Q: The target is an ArsR family transcriptional regulator from Actinomycetes: MPDVDVFTALANPTRREVLRLLREDGPHPVNRLAGRFDMRRPSFSEHLRLLKDAGLVTERRDGRERVYSLRAEPLHELAGWLAPYESFWSARLGDLAALLEAEDD

The starting binder is an antibody Fv: VH: QVQLVQSGAEVKKPGSSVKVSCKASGGTFTSSSLNWVRQAPGQGLEWMGGIYTDEGYANYAQKFQGRVTITADKSTSTAYMELSSLRSEDTAVYYCARPLRERIYRLRALDVWGQGTTVTVSS VL: QSVLTQPPSASGTPGQRVTISCSGSSSNIGTYVVNWYQQLPGTAPKLLIYDNKKRPSGVPDRFSGSKSGTSASLAISGLQSEDEADYYCAAFDNSLDGWVFGGGIKLTVL

Structure prediction before any mutation:
Amino acid sequence: MPDVDVFTALANPTRREVLRLLREDGPHPVNRLAGRFDMRRPSFSEHLRLLKDAGLVTERRDGRERVYSLRAEPLHELAGWLAPYESFWSARLGDLAALLEAEDD
Amino acid sequence: QVQLVQSGAEVKKPGSSVKVSCKASGGTFTSSSLNWVRQAPGQGLEWMGGIYTDEGYANYAQKFQGRVTITADKSTSTAYMELSSLRSEDTAVYYCARPLRERIYRLRALDVWGQGTTVTVSS
Amino acid sequence: QSVLTQPPSASGTPGQRVTISCSGSSSNIGTYVVNWYQQLPGTAPKLLIYDNKKRPSGVPDRFSGSKSGTSASLAISGLQSEDEADYYCAAFDNSLDGWVFGGGIKLTVL
């Protein structure tokens, strides 16, 4: 299963932005993901490896391209970790959380 | 606010070398590339090369390979571009530039530019 | 002989909309985000559009960018006399492992 925990994978802002891009724009070839960030390709590939090892992305080969897709299931661990802390927050945060939960059918 | 301040104008003879400096002030120098772009009189913009400041990895446009050397000194927040074997067609304004920071990301967009350094090559 | 192709000039009248084109290849515009730069005479280039269509703070919304396949466009609506400048498209290129620029287009406001 995952070799990297979800909290470690999310600690880096580039990795969080990659997940946002995949969530909003769907699957991406690796070159298009890398093309957004000012870093060397080996450095970017390491970020993708850490996300993949955490189970947050999947990779498939599509011809000569490697295409990455979001796999959001491990983020349930983050949500679960946060849930007990809701009682420490303002009524506004509690109201927002209840609203978001009410939208789940 | 990050600024890039370049060294002053230079007049050089053919066959000599020039070394232009680019100092980052008011912000961070590291965790980003630093790129050199030149513009000959009446001409367009031409990328010469760049360096990833943390790693010290430099890459050069094929046209300048073998004549250009780009370095960075993290302790002084300064990058350098040295162009050797100067010719009259190397007369240009030389700019340094670095990527846009959007929140905490560095994106592939050259946002902060130095003021330019005029290098004139004449006999 | 710029890697990205732009027409050498364009013109328009105040209040009009002009579109400036940029043509590249799969190794640059087809893969990487497109940026646009405005250059006034005697000054450094200024980032006008990044990430194909986003505007940095301080750039008016009458500037808009778009990209389709290996081509990109900059549109300027409500043209003003101060928009008279040179405009460059730019992108990273996979095979060159570096930046490429269009040859620039001189926009004249009549």

How does it sit?

A: All structures and outcomes here are computed, not measured. The heavy chain (HC) and light chain (LC) are each numbered sequentially.

HC covers the target loop from Phe37 to Arg40. HC Ser33 and the HC Arg106 backbone hydrogen-bond to target Asp38, HC Tyr52, Glu55 and Tyr57 surround target Arg40, and HC Arg108 bonds to the loop's backbone. HC Ile104 and Tyr105 reach the target's helical Pro13 and Glu17, while LC Asp51 pairs with target Arg36.

Q: Call the best design so far the template. How does HC S33N/L107T compare with it?

A: It probably underperforms. HC Ser33 hydrogen-bonds to target Asp38, whereas HC Leu107 only grazes target Arg36 and Asp38. The longer asparagine may spoil that bonding, but the variant has no reliable pose, and neither change is isolated.

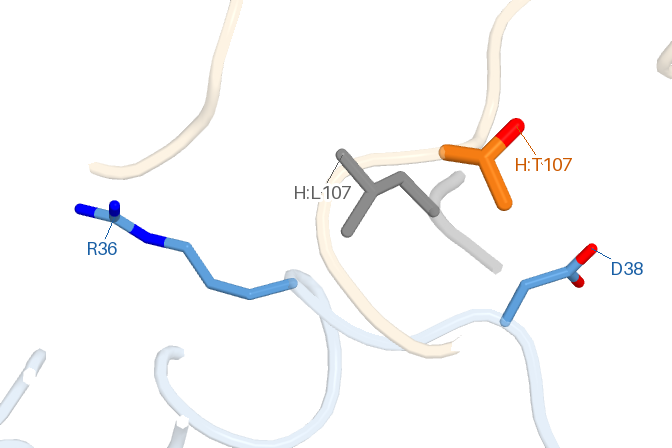
HC L107T beside target Arg36 and Asp38, with the old side chain gray, the new one orange and target residues blue. These views use one predicted model apiece and draw its polar contacts as dashes; a bond that most other predictions lack is treated as absent in the text.

Q: Can HC S33Y/I104M with LC D51W out-bind the template?

A: No, it is predicted to fall short. Large rings replace the serine bonded to target Asp38 and the aspartate paired with target Arg36, while methionine replaces the isoleucine on target Pro13. Losing those polar partners plausibly hurts, though the new contacts are uncertain.

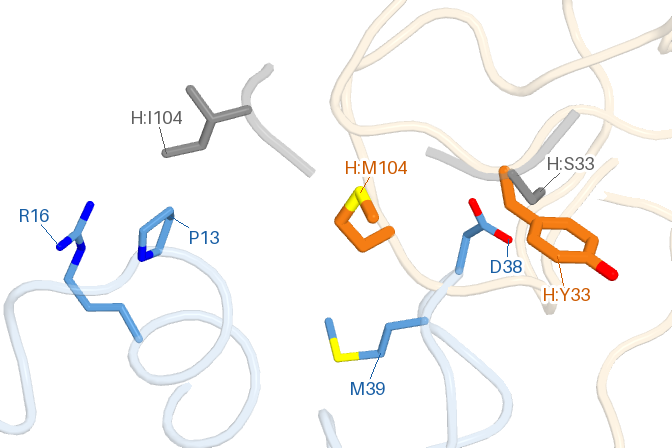
HC S33Y/I104M laid onto the template's pose, near target Pro13, Arg16, Asp38 and Met39.

Q: Is HC E55D/R108Q a gain or a loss?

A: A predicted loss, with no dependable pose. Aspartate may be too short to keep glutamate's links to target Arg40 and Ser43, and glutamine may meet the target backbone differently from arginine.

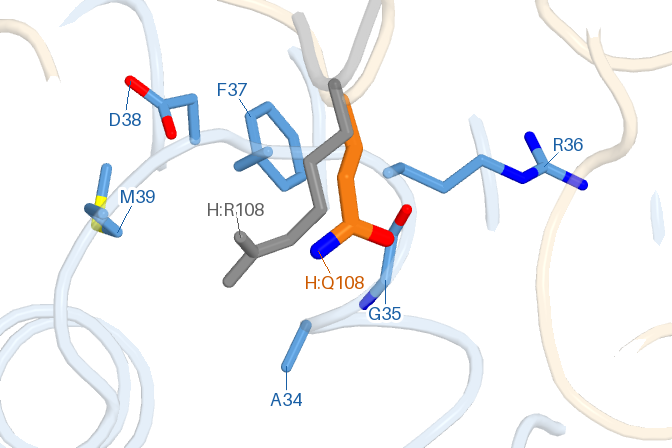
HC R108Q beside target Ala34 through Met39.

Q: How does HC P99A/Y105V fare?

A: It probably does worse. In the template, HC Pro99 rests on target Asp38 and HC Tyr105 hydrogen-bonds to target Glu17. Both side chains shrink, but the variant cannot be placed confidently, so the cause stays open.

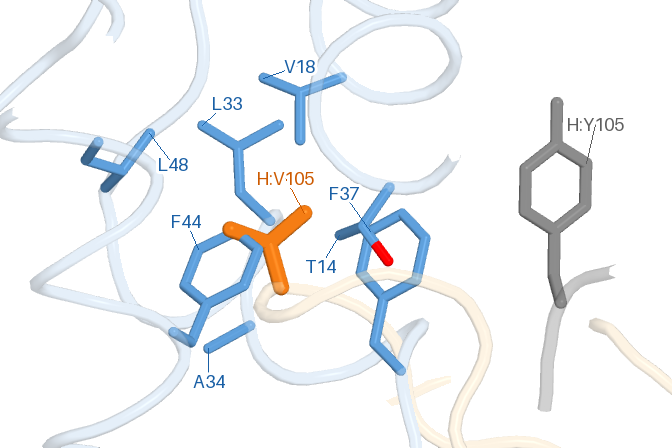
HC Y105V laid onto the template's pose, with target residues including Thr14, Val18 and Phe37.

Q: Can LC Y32P/V33M beat the template?

A: Yes, it is predicted to, and it becomes the template. LC Tyr32 lies against target Gly35, whereas proline finds no steady partner in this pose. Methionine packs against target Arg36, which valine only brushes. HC Arg108 also gains a salt bridge to target Asp38, while HC Glu55 loses its own to target Arg40. Methionine's reach or a shift in seating may help.

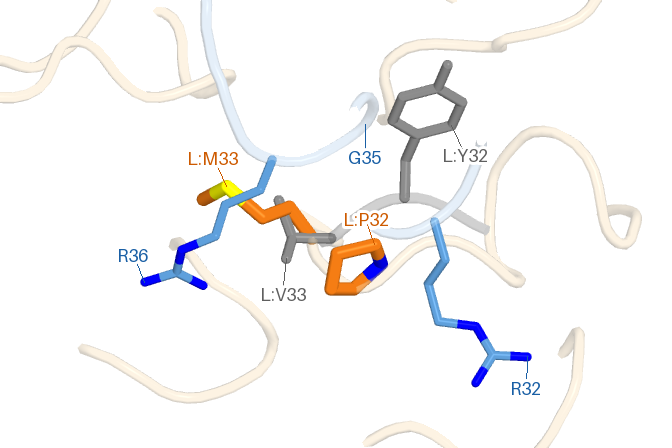
LC Y32P/V33M near target Arg32, Gly35 and Arg36, with the old binder laid onto the new pose.

Q: Does HC I104G help or hurt?

A: It brings a large predicted gain and is carried forward. Isoleucine packs against target Pro13 and glycine hardly reaches it, so contacts do not explain the result. Shedding a bulky hydrophobic side chain may let the binder's loop settle better.

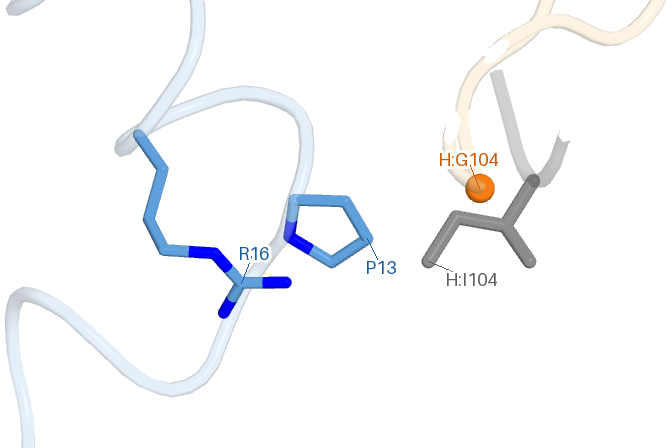
HC I104G beside target Pro13 and Arg16.

Q: How does LC N94S compare?

A: It probably matches the template, which stays. Asparagine skims target Asn31, Gly35 and Arg41, and serine makes no lasting contact, suggesting that this edge contributes little.

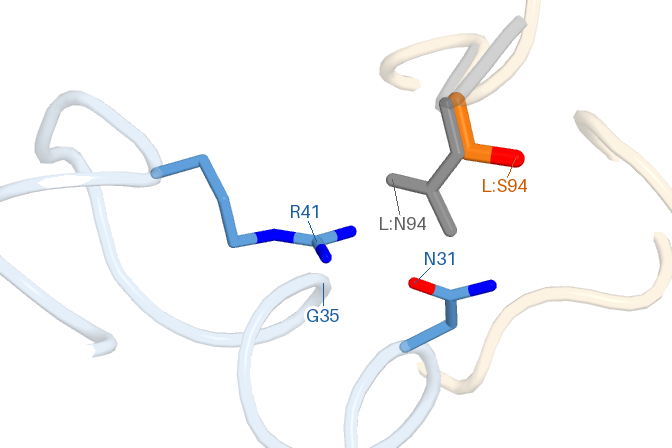
LC N94S near target Asn31, Gly35 and Arg41.

Q: Can HC Y52G/G104V out-bind the template?

A: No, it is predicted to fall far short, without a trustworthy pose. Glycine removes the ring lying across target Asp38, Met39 and Arg40, and valine restores hydrophobic bulk near target Pro13. Either could hurt.

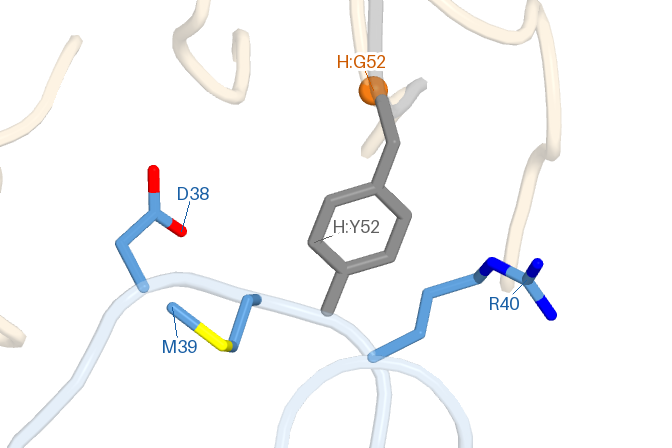
HC Y52G beside target Asp38, Met39 and Arg40.

Q: Is HC E55N/Y57Q/R108M a gain or a loss?

A: A large predicted loss. Asparagine and glutamine still touch target Arg40, but glutamate's salt bridge to it, present again in this template, disappears along with the bond to target Ser43. Methionine keeps packing but loses arginine's salt bridge to target Asp38 and its bonds to the target Phe37 and Met39 backbone. Removing so much polar pairing at once may be the cost.

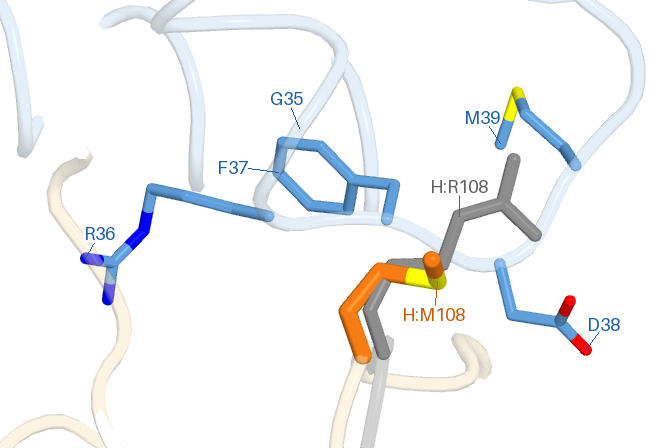
HC R108M beside target Gly35 through Met39.

Q: How does HC G104E with LC N94D fare?

A: It probably ties, so neither change is kept. Glutamate adds packing against target Pro13, and aspartate only grazes target Asn31. HC position 104 apparently tolerates more than glycine.

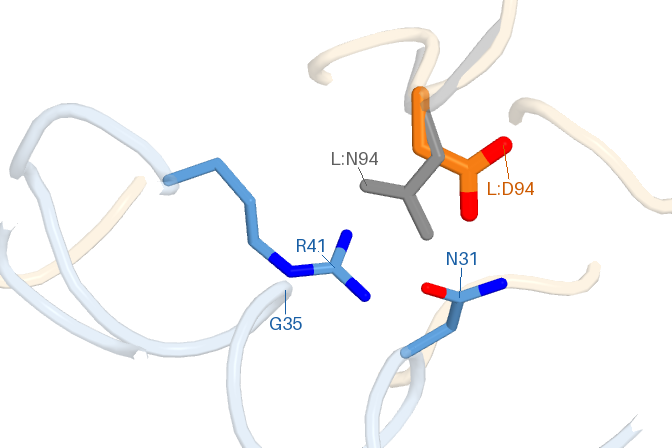
LC N94D near target Asn31, Gly35 and Arg41.

Q: Can HC Y57R/R103G/G104L beat the template?

A: No, it is expected to bind less well. Arginine replaces tyrosine against target Arg40, where like charges may repel. HC position 103 also loses its faint touch on target Pro13 while leucine packs there, so the blame cannot be assigned to one change.

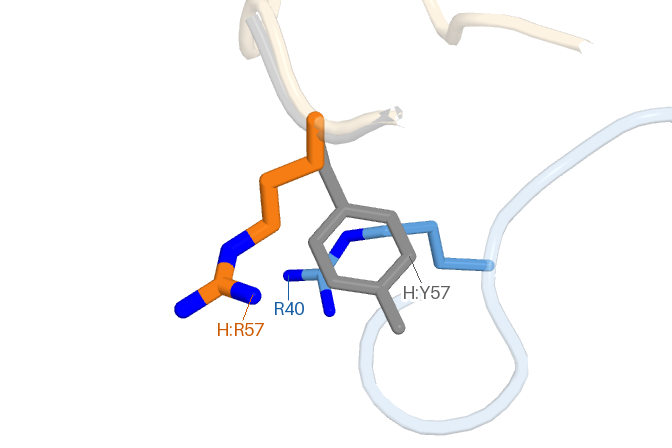
HC Y57R beside target Arg40.

Q: Does HC Y105V with LC M33V help or hurt?

A: Neither, by prediction, and the template stays. HC Val105 gives up tyrosine's contact and hydrogen bond with target Glu17, keeps target Pro13 and Phe37, and adds target Thr14. LC Val33 still meets target Arg36, and HC Arg103 gains packing against target Arg20. These trades may cancel.

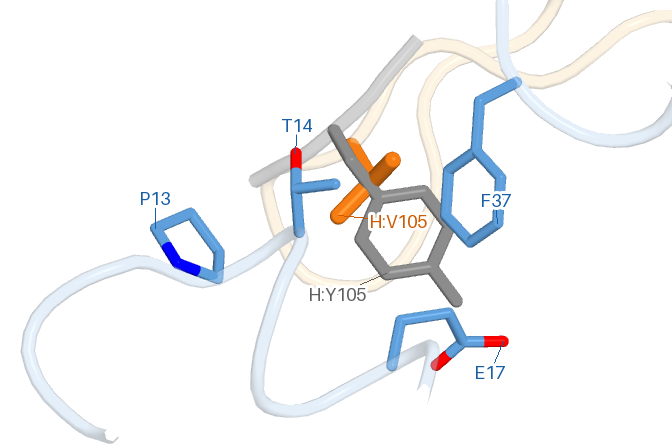
HC Y105V among target Pro13, Thr14, Glu17 and Phe37.

Q: How does HC T28S/S32G/Y105V compare?

A: It probably outperforms the template, and all three changes carry forward. Valine loses the hydrogen bond but nestles among target Pro13, Thr14, Glu17 and Phe37. HC Arg103 again meets target Arg20, while HC Arg106 loses packing against target Asp38. Before and after, HC position 28 has no steady contact and HC position 32 only brushes target Asp38. Since valine also appears in losing and tied rounds, these two may help indirectly through loop shape.

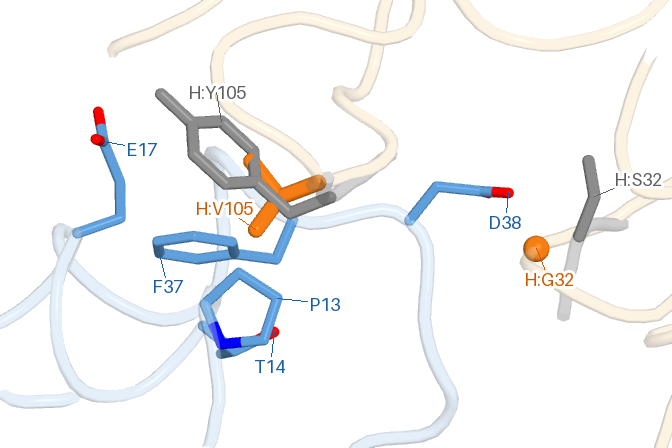
HC S32G/Y105V with target Pro13, Thr14, Glu17, Phe37 and Asp38.

Q: Can HC R108P with LC P32Y/M33V out-bind the template?

A: No, it is predicted to tie and is not kept. Proline retains packing against target Arg36 and Phe37 but loses arginine's hydrogen bonds and salt bridge, and the LC changes reduce contact with target Arg32 and Arg36. Meanwhile, HC Arg106 regains packing against target Asp38, and LC Lys54 is no longer near the like-charged target Arg36. That may compensate, though the contacts do not fully explain the tie.

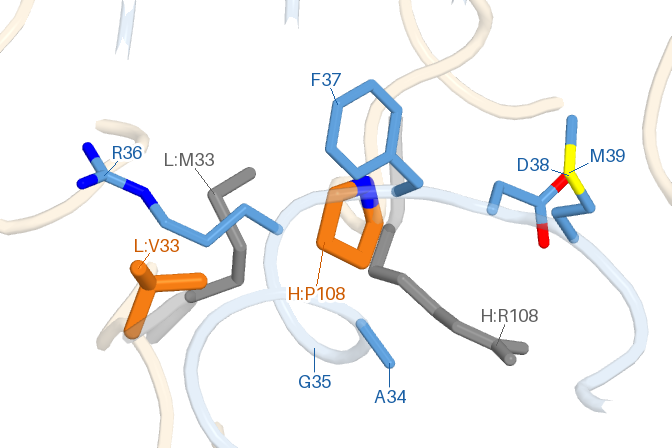
HC R108P and LC M33V beside target Ala34 through Met39.

Q: Is HC Y52W/V105K/R108Y a gain or a loss?

A: A large predicted loss. Tryptophan loses contact with target Asp38, lysine loses target Phe37, and tyrosine cannot keep arginine's salt bridge to target Asp38. HC Arg103 also loses a salt bridge to target Glu17. New packing between HC Leu107 and target Phe37 apparently cannot offset all this.

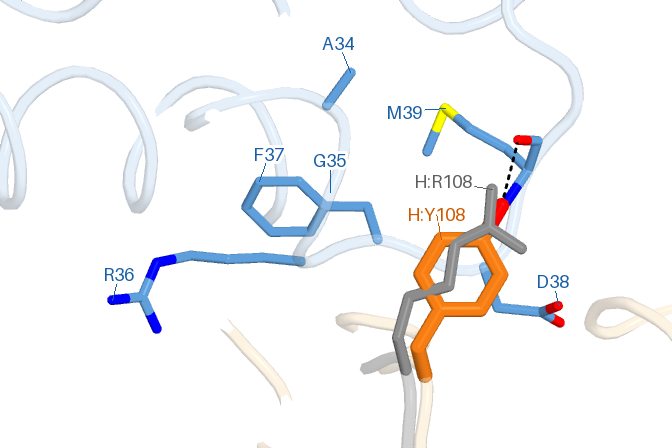
HC R108Y beside target Ala34 through Met39.

Q: Which design comes out best?

A: The one carrying HC T28S/S32G/I104G/Y105V and LC Y32P/V33M, with a confidently modelled interface and far better predicted binding than the start: VH: QVQLVQSGAEVKKPGSSVKVSCKASGGSFTSGSLNWVRQAPGQGLEWMGGIYTDEGYANYAQKFQGRVTITADKSTSTAYMELSSLRSEDTAVYYCARPLRERGVRLRALDVWGQGTTVTVSS VL: QSVLTQPPSASGTPGQRVTISCSGSSSNIGTPMVNWYQQLPGTAPKLLIYDNKKRPSGVPDRFSGSKSGTSASLAISGLQSEDEADYYCAAFDNSLDGWVFGGGIKLTVL

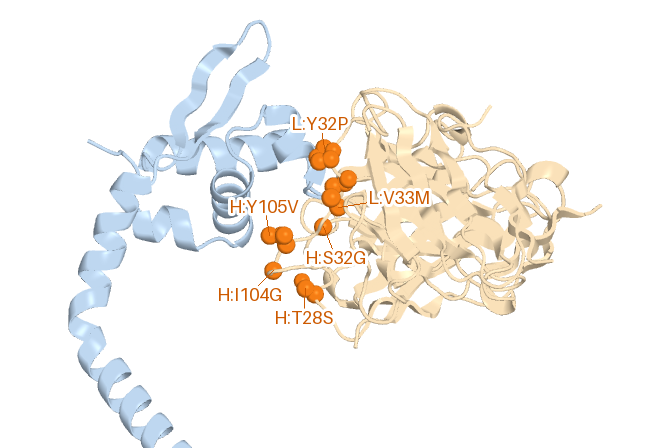
The final complex, with the target pale blue, the binder pale orange and side chains that differ from the start as orange spheres.

Q: What does this target want from a binder?

A: The predictions favor polar partners and close packing around its loop. Target Asp38 takes a small hydrogen-bonding side chain at HC Ser33, packing from HC Pro99 and a backbone bond from HC Arg106. Target Arg40 takes aromatic HC Tyr52 and Tyr57 with acidic HC Glu55, and target Arg36 takes acidic LC Asp51, with LC Pro32 and Met33 alongside. HC Arg108 bonds extensively to the loop, although a variant with proline there ties.

Near target Pro13, the predictions clearly favor glycine over isoleucine at HC position 104, and compact valine fits HC position 105. With less certainty, because those changes come in groups, they favor avoiding bulk at HC position 33, loss of HC Tyr52, positive charge facing target Arg40, and removing several polar contacts together.